# Fitting a nanobody to a bacterial tautomerase

Our target is a bacterial enzyme of the 4-oxalocrotonate tautomerase family. The site we care about is mostly helical, with hydrophobic side chains lying among charged and polar ones.

Here is the target: MPFVNLKLVKGQTTSEQKKLIIEGITDLIVNIMGRDRNFTVITIDELEKDQWAIGGETFDHLSFEKRIVSFVNIKVSKGTTNPNEMERMMKATKELMISILGTCDETSYFIIDELNPDGWGFDGMSMSERNKG

And here is our starting nanobody: DVQLVESGGGLVQAGGSLRLSCAASGFTSDSSMMYWGRQAPGKGREWVSGILLVIGRTYYASSVKGRFTISRDNAKNTLYLQMNNLKPEDTALYYCATVLETPDPGGRLKQYWGQGTQVTVSS

Structure prediction before any mutation:
Amino acid sequence: MPFVNLKLVKGQTTSEQKKLIIEGITDLIVNIMGRDRNFTVITIDELEKDQWAIGGETFDHLSFEKRIVSFVNIKVSKGTTNPNEMERMMKATKELMISILGTCDETSYFIIDELNPDGWGFDGMSMSERNKG
Amino acid sequence: DVQLVESGGGLVQAGGSLRLSCAASGFTSDSSMMYWGRQAPGKGREWVSGILLVIGRTYYASSVKGRFTISRDNAKNTLYLQMNNLKPEDTALYYCATVLETPDPGGRLKQYWGQGTQVTVSS
Repeated sequence: MPFVNLKLVKGQTTSEQKKLIIEGITDLIVNIMGRDRNFTVITIDELEKDQWAIGGETFDHLSFEKRIVSFVNIKVSKGTTNPNEMERMMKATKELMISILGTCDETSYFIIDELNPDGWGFDGMSMSERNKG
Repeated sequence: DVQLVESGGGLVQAGGSLRLSCAASGFTSDSSMMYWGRQAPGKGREWVSGILLVIGRTYYASSVKGRFTISRDNAKNTLYLQMNNLKPEDTALYYCATVLETPDPGGRLKQYWGQGTQVTVSS
């Protein structure tokens, strides 16, 4: 039941590239992390050049063409992942981004964010309540 | 050394078919993905088709879906692109590519590609 935040810089990716990234990340989550495809949700936020900074510099000064950046945050319930699948997800996602975008800046963070099951849910019910079957 | 060598290009009439091959050497099948790209004269590189090797899933750009089929022979370490119902807009230099860890300490991921094979589709 993962929820994914994907952040990009506006103008660095095309609509076709975003579609391929969505498909690829979804497939990786389903096949590496064993999640339900129908409840894997991805949202994309595109930030303006002055809203993304590396080392205190925004893309008004950073190389927009050479520094292709992304941020991926995957939210899951605590205790539903393991170190092996986390490492596999991080490597495979970076490889996917490079193959689609031609490069992927080394400062592109990837987070698996393990949430307390009481504190998140879908369709109006916490993950804790759903687990009480 | 990593080497990717494409072959199988040529001149073909619209509606025809070609099969491209990419012989890969100098690495094992450690990559998560192998793919085909193309570059038409005076244009940027365009992603065409890829395989996510970790799960065996294939992906296609919308412009080629239904006409092109990507496949891989692990025993021969060869990537293929079967191109059917070719159109003049498919004319391009076709190259295969992969992403591998560099041999440097710290092991960064880098993209590698071959020199390409020319496909020319006449009307």

Numbering runs sequentially along each chain, without an antibody scheme, and every mutation is in the binder. All structures and binding effects here are computed estimates that experiments would have to confirm.

## 1. p.Arg57Lys, p.Val99Glu, p.Leu109Gln

Together, p.Arg57Lys, p.Val99Glu and p.Leu109Gln are predicted to leave the binder holding the target less tightly. No reliable pose emerges, so we reason from the old contacts. Binder Val99 and Leu109, in CDR3, both rest against target Glu95, where an added acid could be repelled. The CDR2 salt bridge to target Asp27 may also suffer. We keep the starting design.

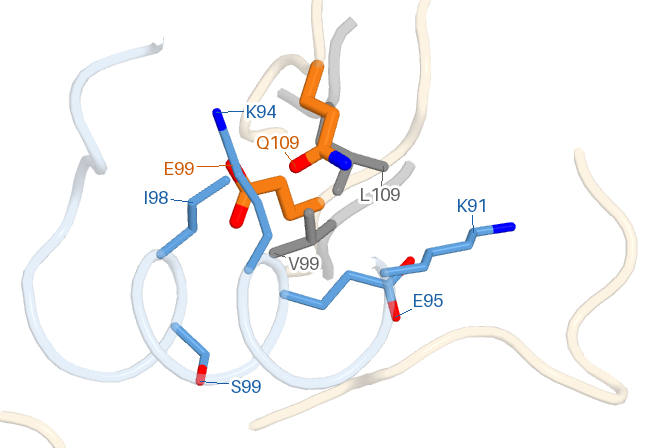
p.Leu109Gln and p.Val99Glu, laid onto the earlier pose, with old side chains gray, new ones orange, and target residues including Lys94, Glu95 and Ile98 blue. Dashes in these pictures mark polar contacts in a single prediction; the description keeps to bonds found in a majority of the models.

## 2. p.Ser32Arg, p.Tyr35Arg

If you make p.Ser32Arg and p.Tyr35Arg, predicted binding goes down sharply. In CDR1, Ser32 normally hydrogen-bonds to target Glu95, and Tyr35 lies against target Ser99. Two long, charged side chains may not fit there, though we have no dependable pose to check.

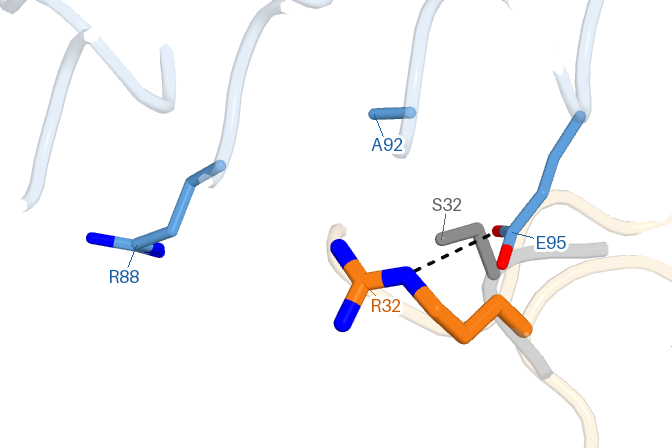
p.Ser32Arg beside target Arg88, Ala92 and Glu95.

## 3. p.Arg108Asn

The computed outcome for p.Arg108Asn, against the starting design, is a wash. CDR3 gives up its salt bridge to target Glu106, and asparagine finds no lasting partner. That bridge appears to contribute little, as is common where water competes for the charges. We retain arginine.

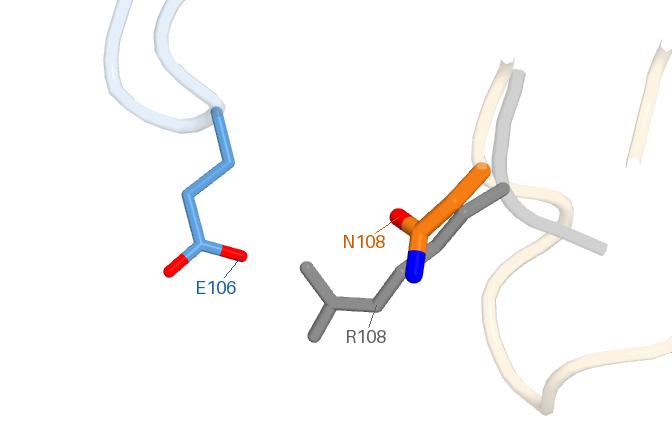
p.Arg108Asn with target Glu106.

## 4. p.Met33Leu, p.Ile55Thr

With the start still our baseline, p.Met33Leu plus p.Ile55Thr lowers predicted affinity. Originally, binder Met33 touches target Leu96 and Ser99, while binder Ile55 touches target Asp27 and Asn31. Shorter replacements might loosen either patch, but the new pose is uncertain.

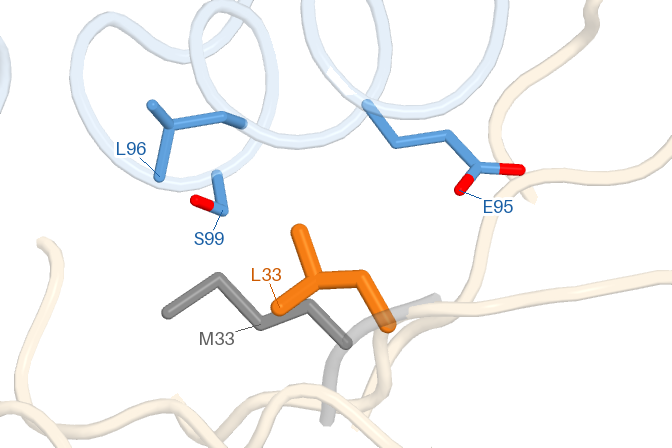
p.Met33Leu near target Glu95, Leu96 and Ser99.

## 5. p.Leu52Met

By prediction, p.Leu52Met leaves the binder gripping more tightly. Leucine at this CDR2 position contacts target Leu28; methionine also reaches target Gly24. Glycine leaves room on a helix surface, which a longer, flexible side chain plausibly fills. This candidate becomes the best design so far.

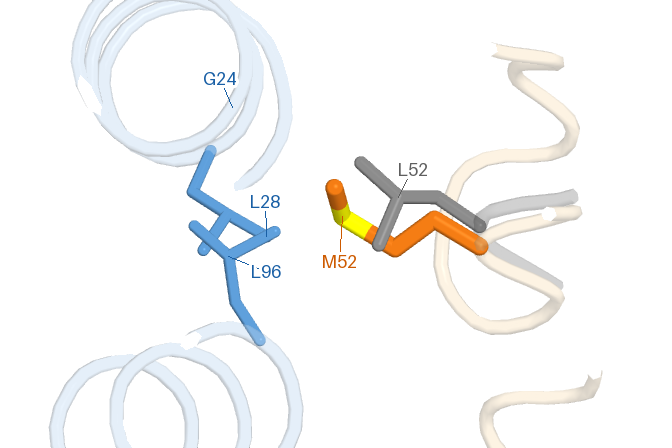
p.Leu52Met with target Gly24, Leu28 and Leu96.

## 6. p.Met52Leu, p.Gly106Arg, p.Lys110Tyr

Make p.Met52Leu, p.Gly106Arg and p.Lys110Tyr, and modelled binding goes down. Restoring leucine gives up target Gly24, and hydrogen bonds to target Glu16 and Ile98 disappear elsewhere. Neither CDR3 position has a steady contact before or after, so the reversal is a reasonable suspect, though it isn't isolated.

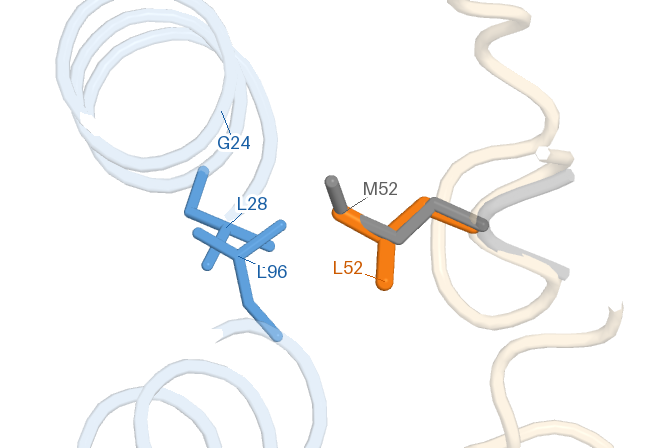
p.Met52Leu with target Gly24, Leu28 and Leu96.

## 7. p.Ser31Asn, p.Ile55Gln

For p.Ser31Asn with p.Ile55Gln, the predicted outcome against the best design so far is a large loss. Binder Ser31 has no regular partner, whereas binder Ile55 sits against target Asp27, Leu28 and Asn31. Polar glutamine may cover that patch poorly, but without a trustworthy pose this remains a guess.

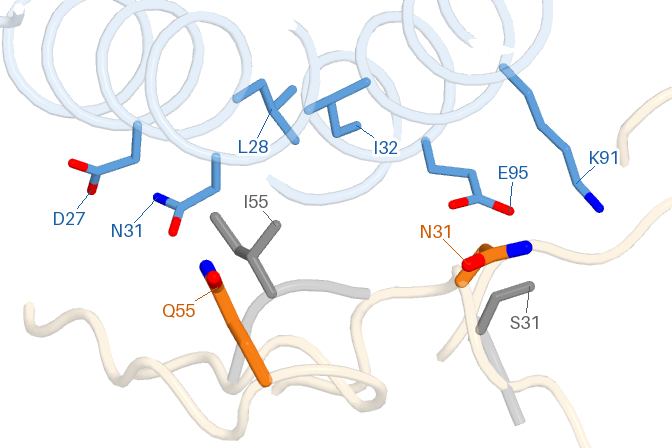
p.Ile55Gln and p.Ser31Asn, laid onto the earlier pose, with target Asp27, Leu28, Asn31 and Glu95.

## 8. p.Arg108Lys

Relative to the best design so far, p.Arg108Lys keeps computed affinity around baseline. Lysine preserves the charge but only grazes target Glu106. Again, arginine's salt bridge looks dispensable, and we carry nothing new forward.

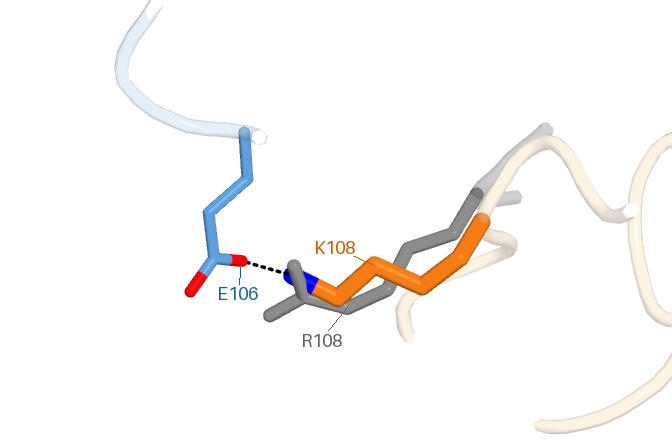
p.Arg108Lys with target Glu106.

## 9. p.Ser32Asn, p.Gly106Arg, p.Gln111Leu

The mutations p.Ser32Asn, p.Gly106Arg and p.Gln111Leu are expected to leave the binder more tightly bound. Binder Asn32 hydrogen-bonds to target Glu95, where serine lacks a steady contact in the preceding best design. Binder Arg106 adds a salt bridge to target Glu106. Binder Leu111 gives up glutamine's hydrogen bonds to the target backbone but stays against target Gly102. We can't divide the credit, and all three go forward.

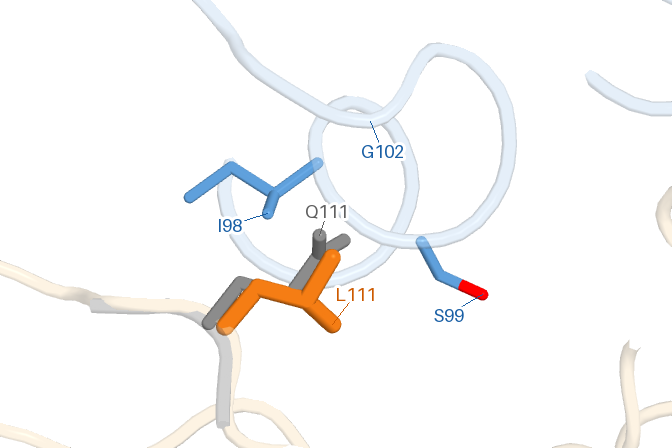
p.Gln111Leu beside target Ile98, Ser99 and Gly102.

## 10. p.Met34Val, p.Tyr35His

If you now make p.Met34Val and p.Tyr35His, predicted binding goes up substantially. Histidine keeps tyrosine's contact with target Ser99 and adds a hydrogen bond. Binder Met33 gains contacts with target Glu95 and Leu96, and framework Trp47 with target Ile100, although binder Arg106 loses its bridge.

Perhaps the smaller ring lets the surfaces settle together. Binder position 34 has no steady target contact either way, but could act indirectly. We keep both mutations.

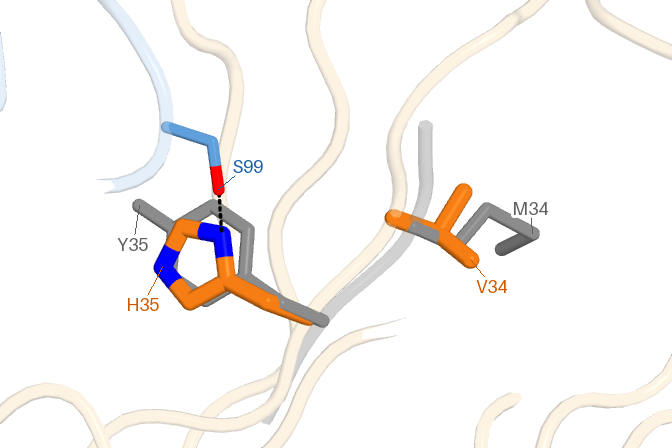
p.Tyr35His and p.Met34Val with target Ser99.

## 11. p.Asn32Phe, p.Arg108Leu, p.Leu109Ile

The modelled outcome for p.Asn32Phe, p.Arg108Leu and p.Leu109Ile, against our updated design, is a heavy loss. Phenylalanine cannot keep the side-chain hydrogen bond to target Glu95, leucine drops the bridge to target Glu106, and isoleucine trades target Lys91 for Ile98. Since losing that bridge is tolerated in earlier candidates, the other mutations seem likelier causes.

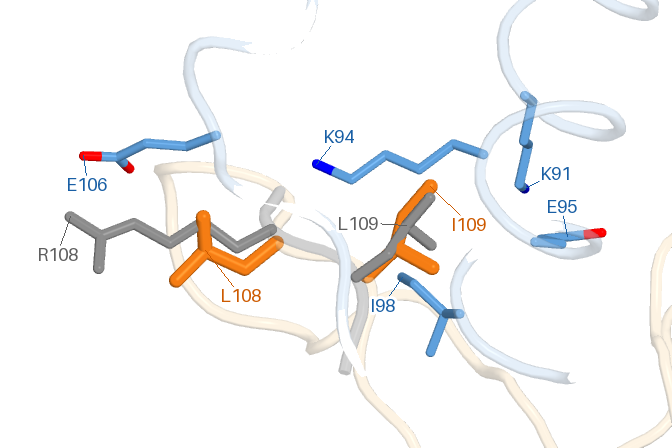
p.Leu109Ile and p.Arg108Leu among target Lys91, Lys94, Glu95, Ile98 and Glu106.

## 12. p.Asp30Ala, p.Arg57Tyr, p.Leu109Asp

From the same baseline, p.Asp30Ala, p.Arg57Tyr and p.Leu109Asp lower predicted affinity steeply, and no convincing pose remains. Binder Asp30 only brushes the target to begin with. Tyrosine, however, cannot replace arginine's salt bridge to target Asp27, and aspartate puts a negative charge where leucine lies along target Lys91, Lys94 and Glu95. Losing that nonpolar cover may be costly.

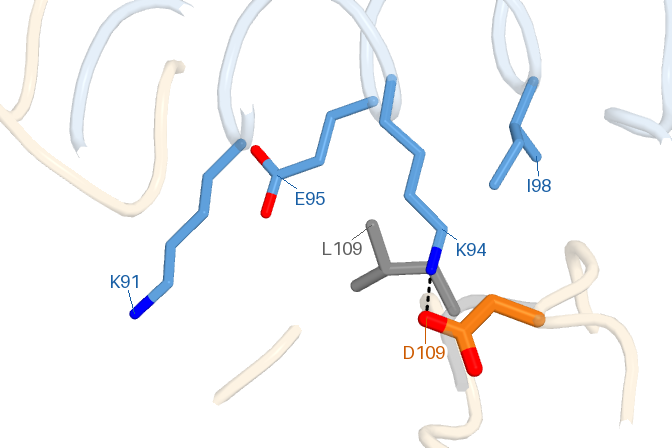
p.Leu109Asp with target Lys91, Lys94, Glu95 and Ile98.

## 13. p.Asn32Ser, p.Met52Leu

The reversals p.Asn32Ser and p.Met52Leu are predicted to leave binding about as tight. Serine hydrogen-bonds to target Glu95, and leucine now reaches target Gly24 and Leu96 as well as Leu28. So methionine's earlier advantage may depend on its surroundings. We stay with binder Asn32 and Met52.

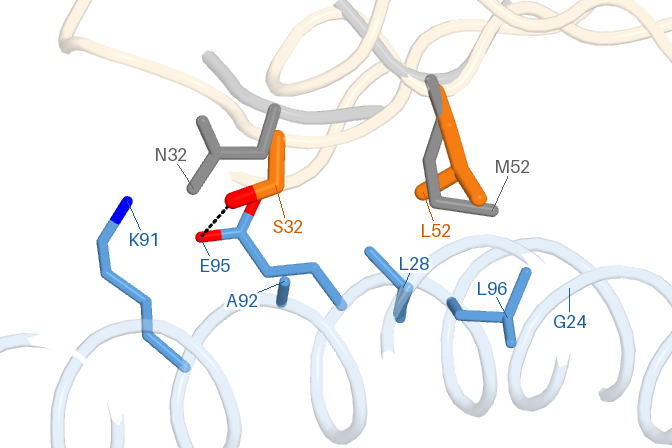
p.Met52Leu and p.Asn32Ser with target Gly24, Leu28, Ala92, Glu95 and Leu96.

## 14. p.Tyr59Phe

Make p.Tyr59Phe, and computed binding stays roughly put. Without its hydroxyl, this CDR2 ring loses the hydrogen bond to target Asp27 and lies against target Leu20 and Leu96 instead. New hydrophobic contact may offset the lost bond. Tyrosine stays.

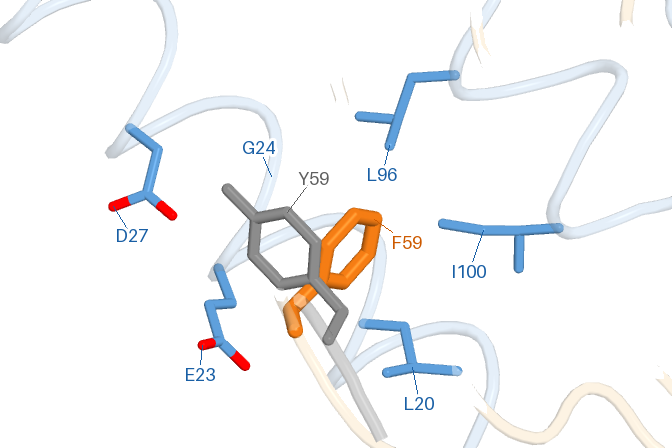
p.Tyr59Phe among target Leu20, Glu23, Asp27 and Leu96.

## 15. p.Ile55Phe, p.Arg57Asn, p.Glu101Leu

Against the best design so far, the predicted outcome for p.Ile55Phe, p.Arg57Asn and p.Glu101Leu is a wash. Phenylalanine contacts target Asn31 and Ile32, while asparagine replaces the salt bridge with hydrogen bonds to target Asp27 and Asn31. Leucine sacrifices only a faint contact with target Lys91. A neutral partner for target Asp27 apparently can suffice, but our design stays unchanged.

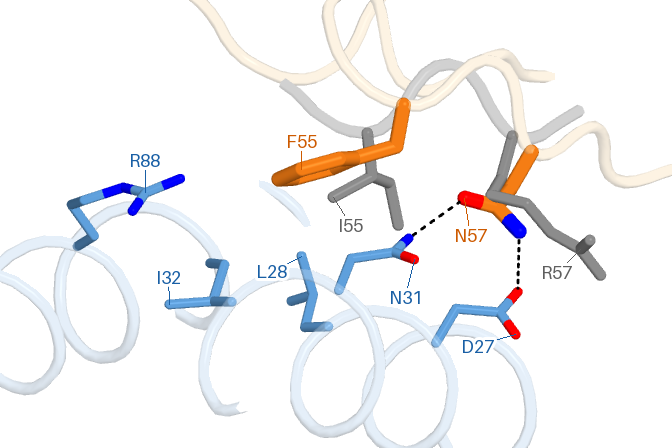
p.Ile55Phe and p.Arg57Asn near target Asp27, Leu28, Asn31 and Ile32.

## 16. p.Asn32Lys, p.Met52Thr, p.Tyr59Lys

With that design as baseline, p.Asn32Lys, p.Met52Thr and p.Tyr59Lys greatly lower expected affinity. Notice that the lysines do form salt bridges, to target Glu95 and Asp27. But binder Lys32 also approaches the like charge of target Lys91, and CDR2 loses its packing against target Gly24 and Leu28. The bridges seem unable to compensate.

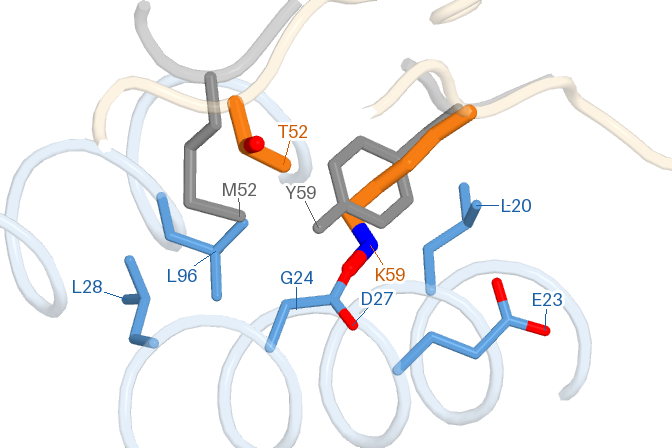
p.Tyr59Lys and p.Met52Thr with target Glu23, Gly24, Asp27 and Leu28.

## 17. p.Val54Ile

As modelled, p.Val54Ile leaves the binder holding on about as tightly. Both side chains merely skim target Leu28, Arg88 and Ala92, with isoleucine also brushing target Ile32. One extra carbon seems to add little here, so we keep valine.

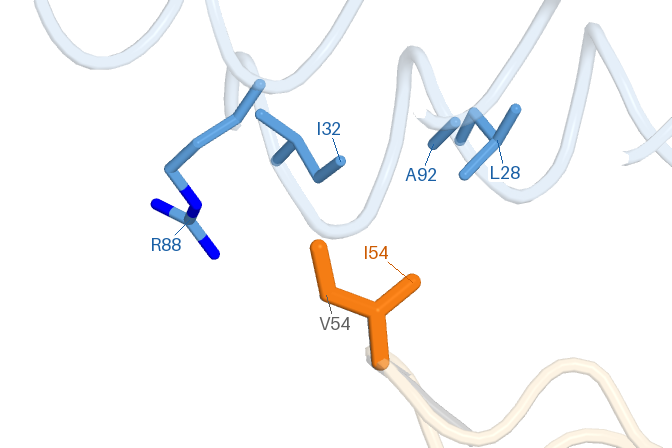
p.Val54Ile near target Leu28, Ile32, Arg88 and Ala92.

## What this target wants

Our overall best is candidate 10, predicted to bind far better than the start. It carries p.Ser32Asn, p.Met34Val, p.Tyr35His, p.Leu52Met, p.Gly106Arg and p.Gln111Leu.

Here is its sequence: DVQLVESGGGLVQAGGSLRLSCAASGFTSDSNMVHWGRQAPGKGREWVSGIMLVIGRTYYASSVKGRFTISRDNAKNTLYLQMNNLKPEDTALYYCATVLETPDPRGRLKLYWGQGTQVTVSS

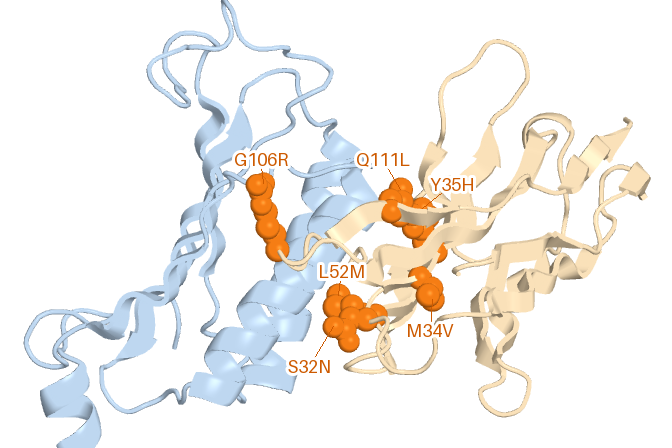
The final complex, with the target pale blue, the binder pale orange and side chains differing from the start as orange spheres.

In CDR1, the predictions favor a small hydrogen-bonding residue at position 32, asparagine or serine, facing target Glu95. They also favor Met33 against target Leu96, and His35, tested only alongside Val34, against target Ser99.

In CDR2, they favor methionine or, in some settings, leucine at 52 over target Gly24 and Leu28, a hydrophobe at 55, and an aromatic ring at 59. Binder position 57 appears to want a suitably shaped partner for target Asp27: arginine, or asparagine in the combination tried.

In CDR3, they favor keeping Val99 and Leu109 along the helix bearing target Glu95, while salt bridges to target Glu106 look optional. Framework Trp47 and Ser62 also make contacts, though no candidate varies them.

Finally, the predictions argue against bulky residues at binder position 32, and against charged or polar replacements for these hydrophobic side chains, even when a salt bridge is on offer. Those warnings come from combined mutations, so treat each individual position with some caution.